Student: Which surface of the target, the putative methyltransferase YcgJ from Pseudovibrio, does this minibinder cover?

Target: MANSAGFWDKHAPGYVARPMKDVASYEKAMDRVRSYLTPEQEVLELGCGSGATAMLLAKHVKHVTASDISGKMIEFGREKAWDDGVENVSFVHAPAGGSVLDGKTYDVVMAYNVIHLIKGPADAINQVQRLVKPGGLLISKTPCLGDSAFYWRWLINVMRLVGYAPYVTYFKQVELGRQIEQAGFKIVETGNYPASPMGRFIVARKV

Starting binder: MKVSSAELSDEIYEALIKILIEAIKNGDEEAADMIIDFIRSAFSERGGEVDVEALLDVLARYVKDDPNYEKLKRKLRQ

Structure prediction before any mutation:
Amino acid sequence: MANSAGFWDKHAPGYVARPMKDVASYEKAMDRVRSYLTPEQEVLELGCGSGATAMLLAKHVKHVTASDISGKMIEFGREKAWDDGVENVSFVHAPAGGSVLDGKTYDVVMAYNVIHLIKGPADAINQVQRLVKPGGLLISKTPCLGDSAFYWRWLINVMRLVGYAPYVTYFKQVELGRQIEQAGFKIVETGNYPASPMGRFIVARKV
Amino acid sequence: MKVSSAELSDEIYEALIKILIEAIKNGDEEAADMIIDFIRSAFSERGGEVDVEALLDVLARYVKDDPNYEKLKRKLRQ
């Protein structure tokens, strides 16, 4: 099985080149995210990909640290930030929930389309909890393929066998919410962006 | 794992056909398109092309009267 960094490095050019398919759902989710942001905040985005969301968030906060397991994605993000003149984003080559990010805490940690890609997600969410300041927020959007039509899971299984998809956890939205709460968060907002395949949006406050 | 012609076995192709049938039955155009794109990409990497009429013949055994199949059929023949 190819590791997640290798998969994303191989597919990064194609991924970056493609226009976003579901702009409406993305915009709805980002509208909700923006309502929690202030200019004084330090934000961490886990699994930032090419950095598009990080740069959007940067317009509303003091600083964004954007991390991704793919060095190739980080290269794209740095280039884009340079080209666009965005100076308050820092790109870090690091896995989600790993020790590379230790030693700092953030007002908001964003996990947009990343939690389902992490093997051992309960442990990863616990590690993320340590990166959130007391009273800070974890904001995530996670495809919950366990609540989606069964053929999505079959398709992903086949794609993984032939190297076209990385590891994926098939969450049900109830279980995702439970794991976030068990890690020491209180859920303050939920949504589905999109409803199918279920894109579970959760805003959770560290208690 | 790398995708190659040797790795798109008859068993893998049969599984993809079964999945495609279910996506068609559920009217899930996005899933059906993704499956078709994946099959085409795998054949292209092997230096070949999908035999669209053979694929449609297999699908017809299961979904011939489904309006979603008719829409997909027209799309594949363009």
């Amino acid at each position: 099985m190819a590791n997640s960094a290798g998969f994303w490095d191989k597919h990064a050019p194609g991924y970056v080149a493609r226009p976003m398919k579901d702009v409406a759902s993305y915009e709805k989710a980002m509208d909700r995210v923006r309502s929690y942001l202030t200019p004084e905040q330090e934000v961490l985005e886990l699994g930032c990909g090419s950095g598009a969301t990080a740069m959007l968030l940067a317009k509303h906060v003091k600083h964004v640290t954007a991390s991704d397991i793919s060095g190739k994605m980080i290269e794209f993000g740095r280039e884009k930030a340079w080209d666009d003149g965005v100076e308050n984003v820092s790109f870090v080559h690091a896995p989600a929930g790993g020790s590379v990010l230790d030693g700092k805490t953030y007002d908001v940690v964003m996990a947009y389309n990343v939690i389902h890609l992490i093997k051992g997600p309960a442990d990863a969410i616990n590690q993320v909890q340590r990166l959130v300041k007391p009273g800070g927020l974890l904001i995530s959007k996670t495809p919950c393929l366990g609540d989606s039509a069964f053929y999505w899971r079959w398709l992903i299984n086949v794609m993984r066998l032939v190297g076209y998809a990385p590891y994926v956890t098939y969450f049900k939205q109830v279980e995702l919410g439970r794991q976030i709460e068990q890690a020491g968060f209180k859920i303050v907002e939920t949504g589905n962006y999109p409803a199918s395949p279920m894109g579970r949006f959760i805003v959770a406050r560290k208690v | 794992m790398k995708v190659s012609s040797a790795e798109l076995s008859d068993e893998i192709y049969e599984a993809l056909i079964k999945i495609l049938i279910e996506a068609i039955k559920n009217g899930d155009e996005e899933a059906a398109d993704m499956i078709i794109d994946f099959i085409r990409s795998a054949f292209s990497e092997r230096g070949g092309e999908v035999d669209v009429e053979a694929l449609l013949d297999v699908l017809a055994r299961y979904v011939k009267d489904d309006p979603n199949y008719e829409k997909l059929k027209r799309k594949l023949r363009q």

Tutor: Its first two helices cover a largely hydrophobic helical stretch, the target's F150 to V162, and the loop residue Y164. The structures and effects we discuss are plausible model predictions, unverified by experiment.

Student: The binder's E22 rests against the target's F150 and Y151, and its N26 against Y151. Say whether E22→Q + N26→S raises predicted binding.

Tutor: It doesn't; it lowers it. No reliable pose emerges. Serine may cover Y151 less well, but either mutation could be responsible. We keep the starting design as the parent.

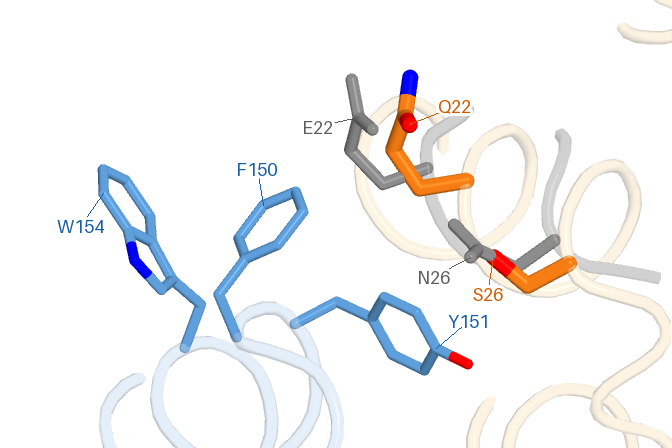
E22→Q + N26→S near the target's F150, Y151 and W154, with old side chains gray, new ones orange and target residues blue. Here and below, any dashes link polar atoms that lie close in one sampled model; the discussion ignores those that don't recur across predictions.

Student: The binder's I19 packs against the target's Y151, W154 and L155, while E30 grazes the target's K21 and P197. If we make I19→E + E30→M, do we lose predicted affinity?

Tutor: Yes, it falls sharply, and the placement is uncertain. Burying a charge among hydrophobic groups is probably costly, though E30→M may contribute.

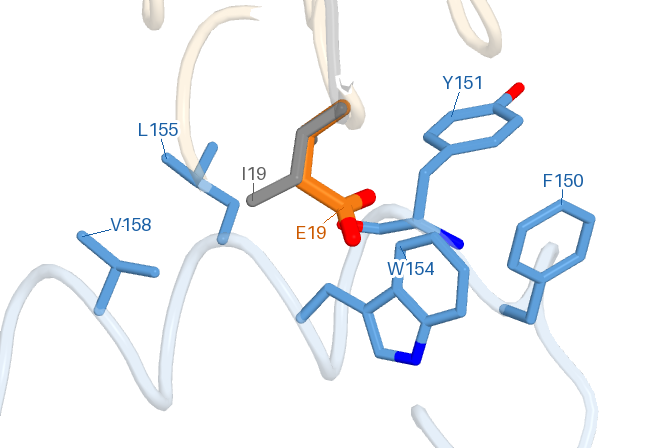
I19→E, laid onto the parent's pose, with the target's F150, Y151, W154, L155 and V158.

Student: The binder's A31 sits against the target's Y151 and W152, and S41 brushes the target's Y164. Rate A31→H + S41→A: helps, hurts, or neutral?

Tutor: It hurts predicted binding badly, leaving no dependable pose. Histidine may be too bulky beside those rings, but the two mutations aren't separated.

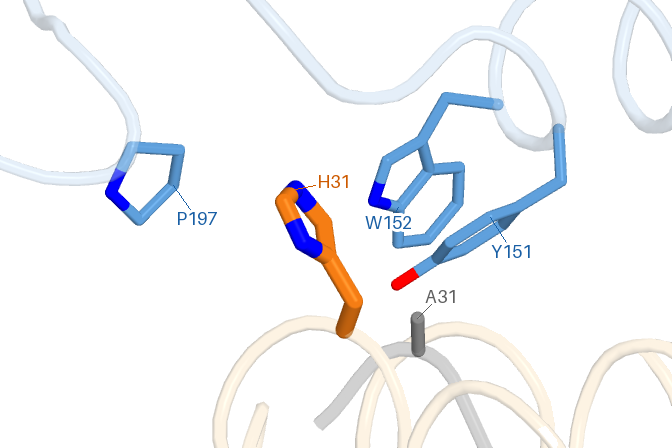
A31→H with the target's Y151, W152 and P197.

Student: The binder's I19 and N26 both touch the target's Y151. Tell me whether I19→V + N26→A leaves modelled binding better or worse than the parent's.

Tutor: Worse, with no trustworthy pose to inspect. Both side chains shrink, so one or both may leave Y151 less covered.

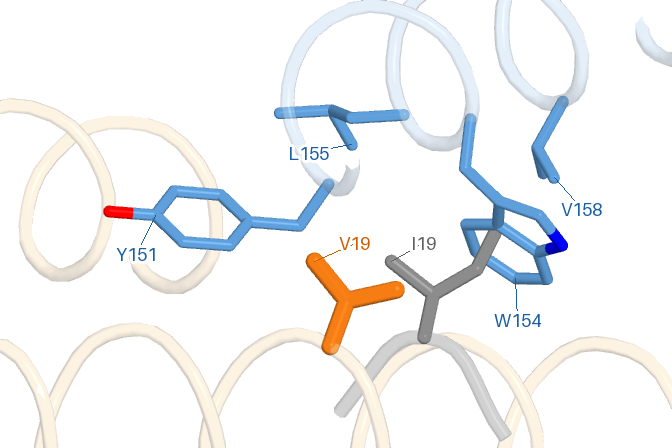
I19→V with the target's Y151, W154, L155 and V158.

Student: In helix 2, I35 packs against the target's L155, and S41 just reaches the target's Y164. Is I35→T + S41→R a predicted upgrade?

Tutor: Yes, an upgrade, and our new parent. T35 only skims L155 and I19 loses Y151, but R41 lies against Y164. That packing may outweigh its closeness to the target's like-charged R18, though neither mutation can take sole credit.

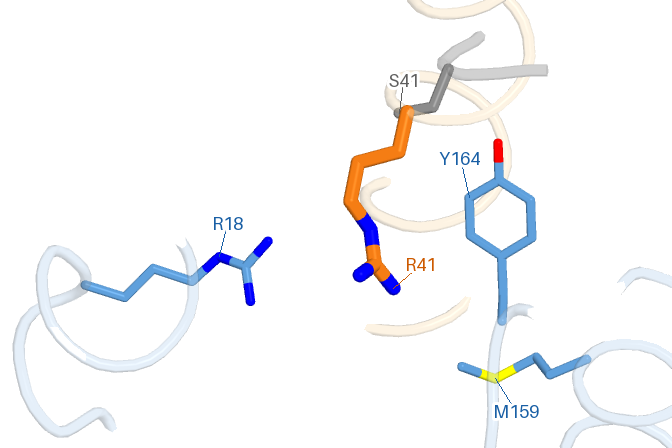
S41→R with the target's R18, M159 and Y164.

Student: The binder's loop residue A6 grazes the target's V162. Say whether A6→E raises predicted binding.

Tutor: It doesn't; binding is flat. Glutamate finds no lasting partner, suggesting a peripheral position.

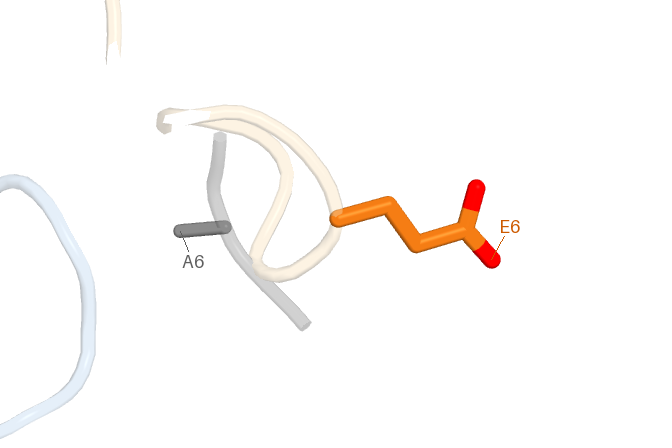
A6→E, with the old binder laid onto the new pose and no target residue near enough to draw.

Student: In this parent, E30 touches the target's W152 and lies near its like-charged D22. If we make E30→N, do we lose predicted affinity?

Tutor: No, we gain it. N30 stays against W152 and hydrogen-bonds to D22 and the target's S196 backbone, while the binder's R46 gains a hydrogen bond to Y164. Replacing repulsion with hydrogen bonding likely explains the gain, which we carry forward.

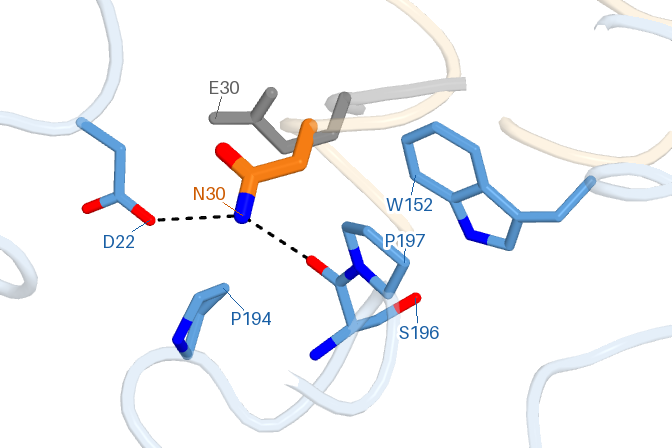
E30→N with the target's D22, W152, P194, S196 and P197.

Student: The binder's T35 now rests on the target's L155. Rate T35→F for predicted binding.

Tutor: It hurts severely. Phenylalanine makes only glancing contact with L155, although the binder's A23 now reaches Y151. The contacts hardly explain so large a drop; perhaps the ring fits poorly where isoleucine and threonine could sit.

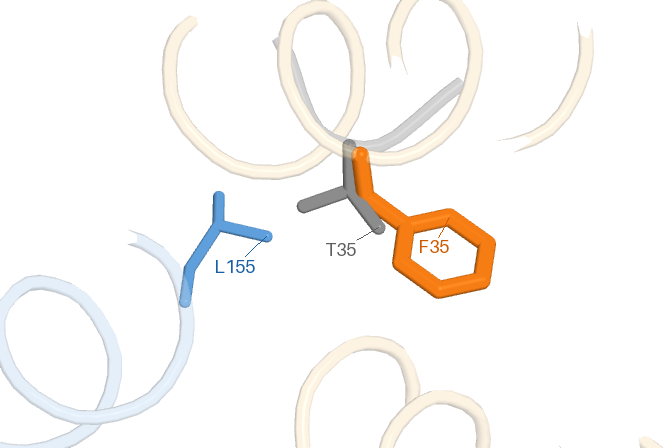
T35→F with the target's L155.

Student: The binder's I12 contacts the target's V158 and V162, and M34 its W152, L155 and M159. Does I12→Q + M34→E leave modelled binding better or worse?

Tutor: Neither; it looks about equal. Q12 only brushes V158, L161 and V162. E34 keeps W152 and forms a salt bridge with the target's K21, perhaps offsetting lost packing. At Y164, the binder's R41 gains packing and R46 loses its hydrogen bond. The parent stays.

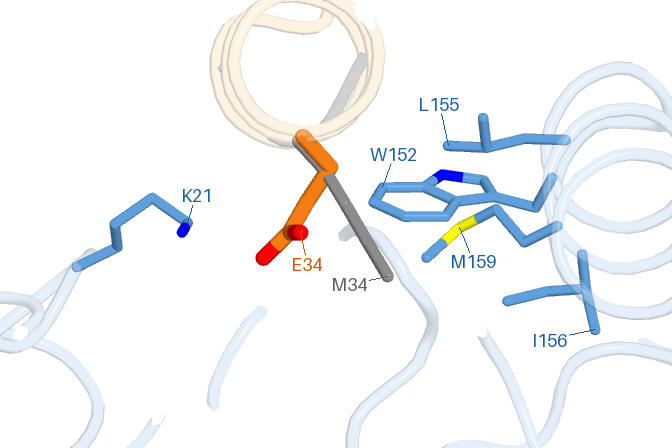
M34→E with the target's K21, W152, L155, I156 and M159.

Student: Is M34→E alone a predicted upgrade, given methionine's contacts with the target's W152, L155 and M159?

Tutor: No, more of a sidegrade. Glutamate keeps W152 and L155, and trades M159 for the K21 salt bridge, apparently an even exchange. This suggests I12→Q costs little too.

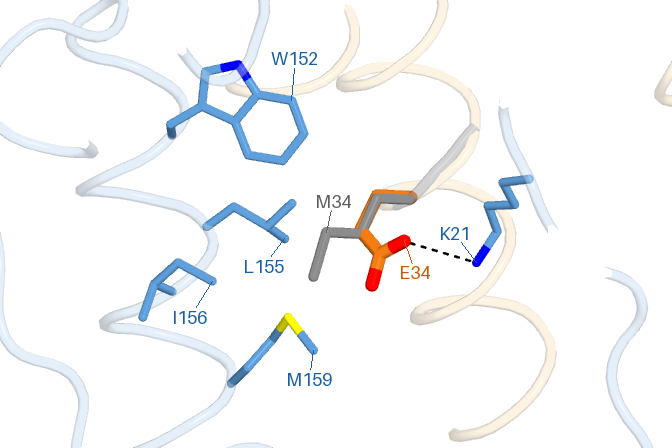
M34→E alone, with the target's K21, W152, L155, I156 and M159.

Student: The binder's A42 grazes the target's Y164, while E45 packs against it and hydrogen-bonds to it. Say whether A42→V + E45→D raises predicted binding.

Tutor: It does, giving a new parent. V42 and R41 pack against Y164, and the shorter D45 keeps the hydrogen bond, though R46 loses its own. The ring may be held more snugly, but the credit belongs to the pair.

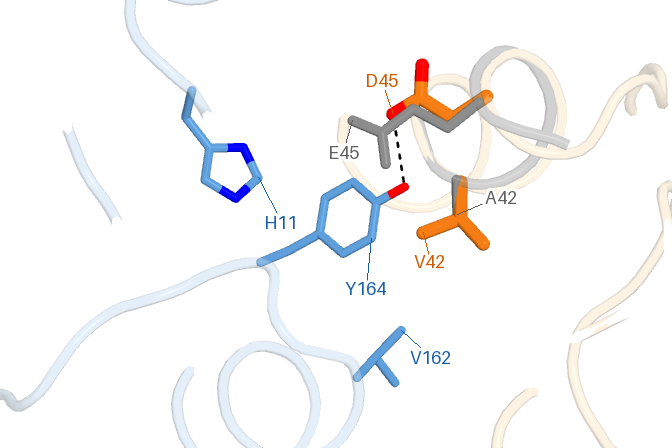
A42→V + E45→D with the target's H11, V162 and Y164.

Student: This parent's M34 still lies against the target's W152, L155 and M159. If we make M34→E here, do we lose predicted affinity?

Tutor: No, affinity is kept. E34 touches W152 and pairs with K21, which again seems to compensate for lost hydrophobic contact. Methionine stays.

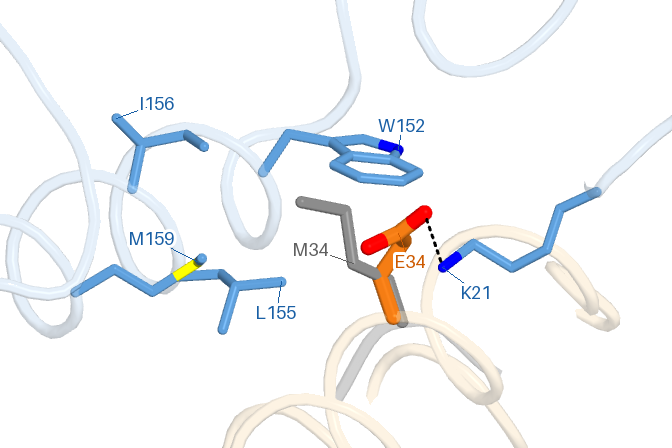
M34→E in the V42 and D45 background, with the target's K21, W152, L155, I156 and M159.

Student: In helix 1, A15 skims the target's V158, and K18 has no lasting target contact. Rate A15→T + K18→R for predicted binding.

Tutor: Neutral. Threonine also just skims V158, and arginine finds no steady partner, so the interface probably changes little.

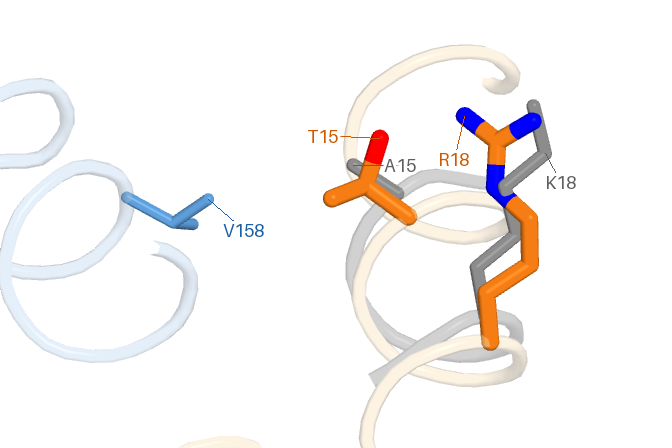
A15→T + K18→R with the target's V158.

Student: With A15 grazing the target's V158, and M34 on its W152, L155 and M159, tell me whether A15→T + M34→E makes modelled binding better or worse.

Tutor: Neither; it looks about equal. T15 stays marginal, E34 touches W152 and forms the K21 salt bridge, and the binder's I12 loses V162. Gains and losses seem to cancel.

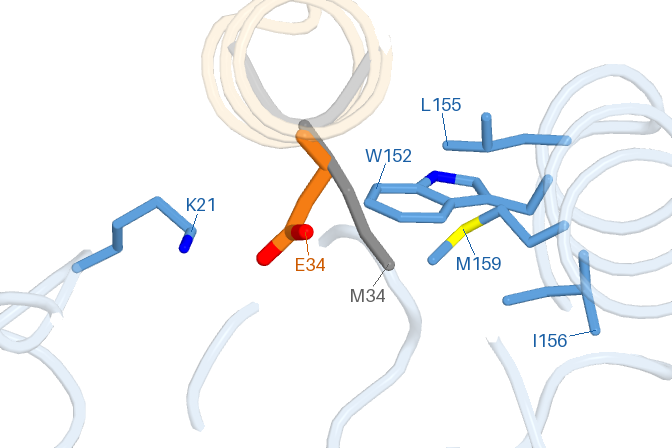
M34→E from this double mutant, with the target's K21, W152, L155, I156 and M159.

Student: The binder's loop residue S9 makes no steady target contact. Is S9→T a predicted upgrade?

Tutor: No, a sidegrade. Threonine makes none either, so its extra methyl presumably has nothing to engage.

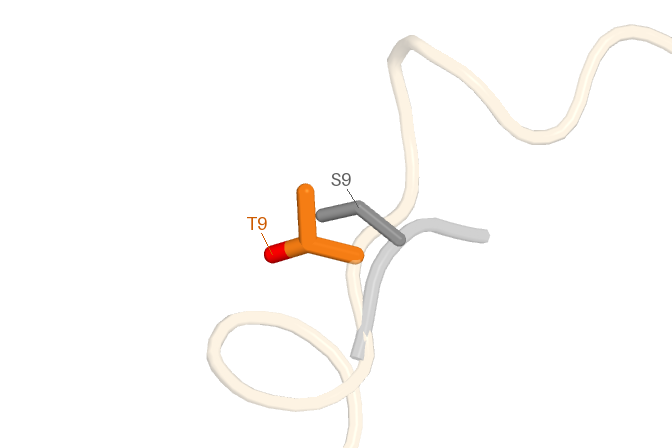
S9→T, with no target residue near enough to draw.

Student: The binder's I19 now packs against the target's W154 and L155. Say whether I19→V raises predicted binding.

Tutor: It doesn't; binding is flat, so isoleucine stays. Valine keeps both contacts, so a smaller hydrophobic group seems sufficient. That casts suspicion on N26→A in the earlier pair, although I19 also touched Y151 in that parent.

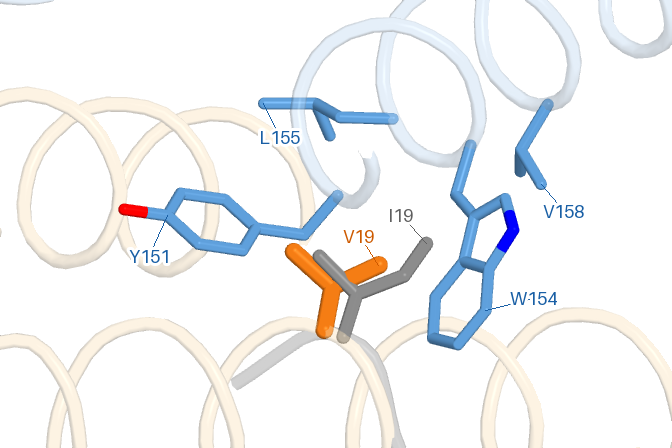
I19→V alone, with the target's Y151, W154, L155 and V158.

Student: Which design comes out best?

Tutor: The one carrying E30→N + I35→T + S41→R + A42→V + E45→D. It is predicted to bind far better than the start, with a confidently modelled interface.

Final binder: MKVSSAELSDEIYEALIKILIEAIKNGDENAADMTIDFIRRVFSDRGGEVDVEALLDVLARYVKDDPNYEKLKRKLRQ

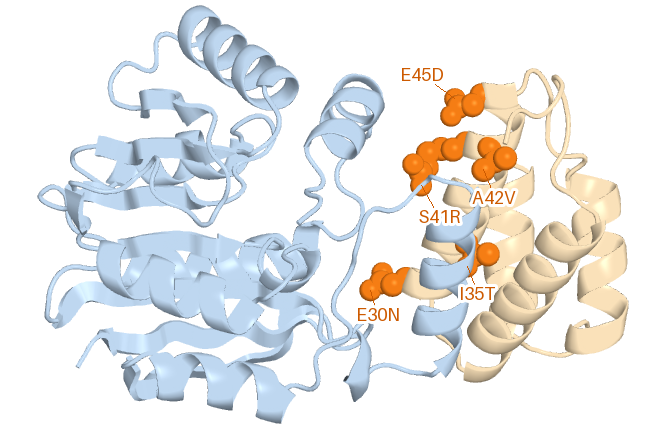
The final complex, with the target pale blue, the binder pale orange and side chains that differ from the start as orange spheres.

Student: So what does this target want from a binder?

Tutor: The predictions favor hydrophobic coverage of its helical face: the binder's isoleucine or valine at 19 on W154 and L155, L16 on V158, and F38 on M159, V162 and Y164, though those last two binder positions are untested. Around the target's Y151 and W152, they favor keeping E22, N26, the hydrogen-bonding D28 and a small A31.

At the polar edge, neutral asparagine at 30 suits the target's D22 and S196 backbone, and the binder's D37 pairs with the target's K21. Position 34 accepts either methionine's packing or glutamate's salt bridge. The target's Y164 is best served by R41 and V42 packing and a hydrogen bond from D45, alongside a compact T35 on L155. Binder positions 6, 9, 12, 15 and 18 tolerate the changes tried.

The predictions argue against phenylalanine at 35 and an acid at 30. Less certainly, since these come from paired mutations, they also disfavor a charge at 19, bulk at 31 and trimming N26.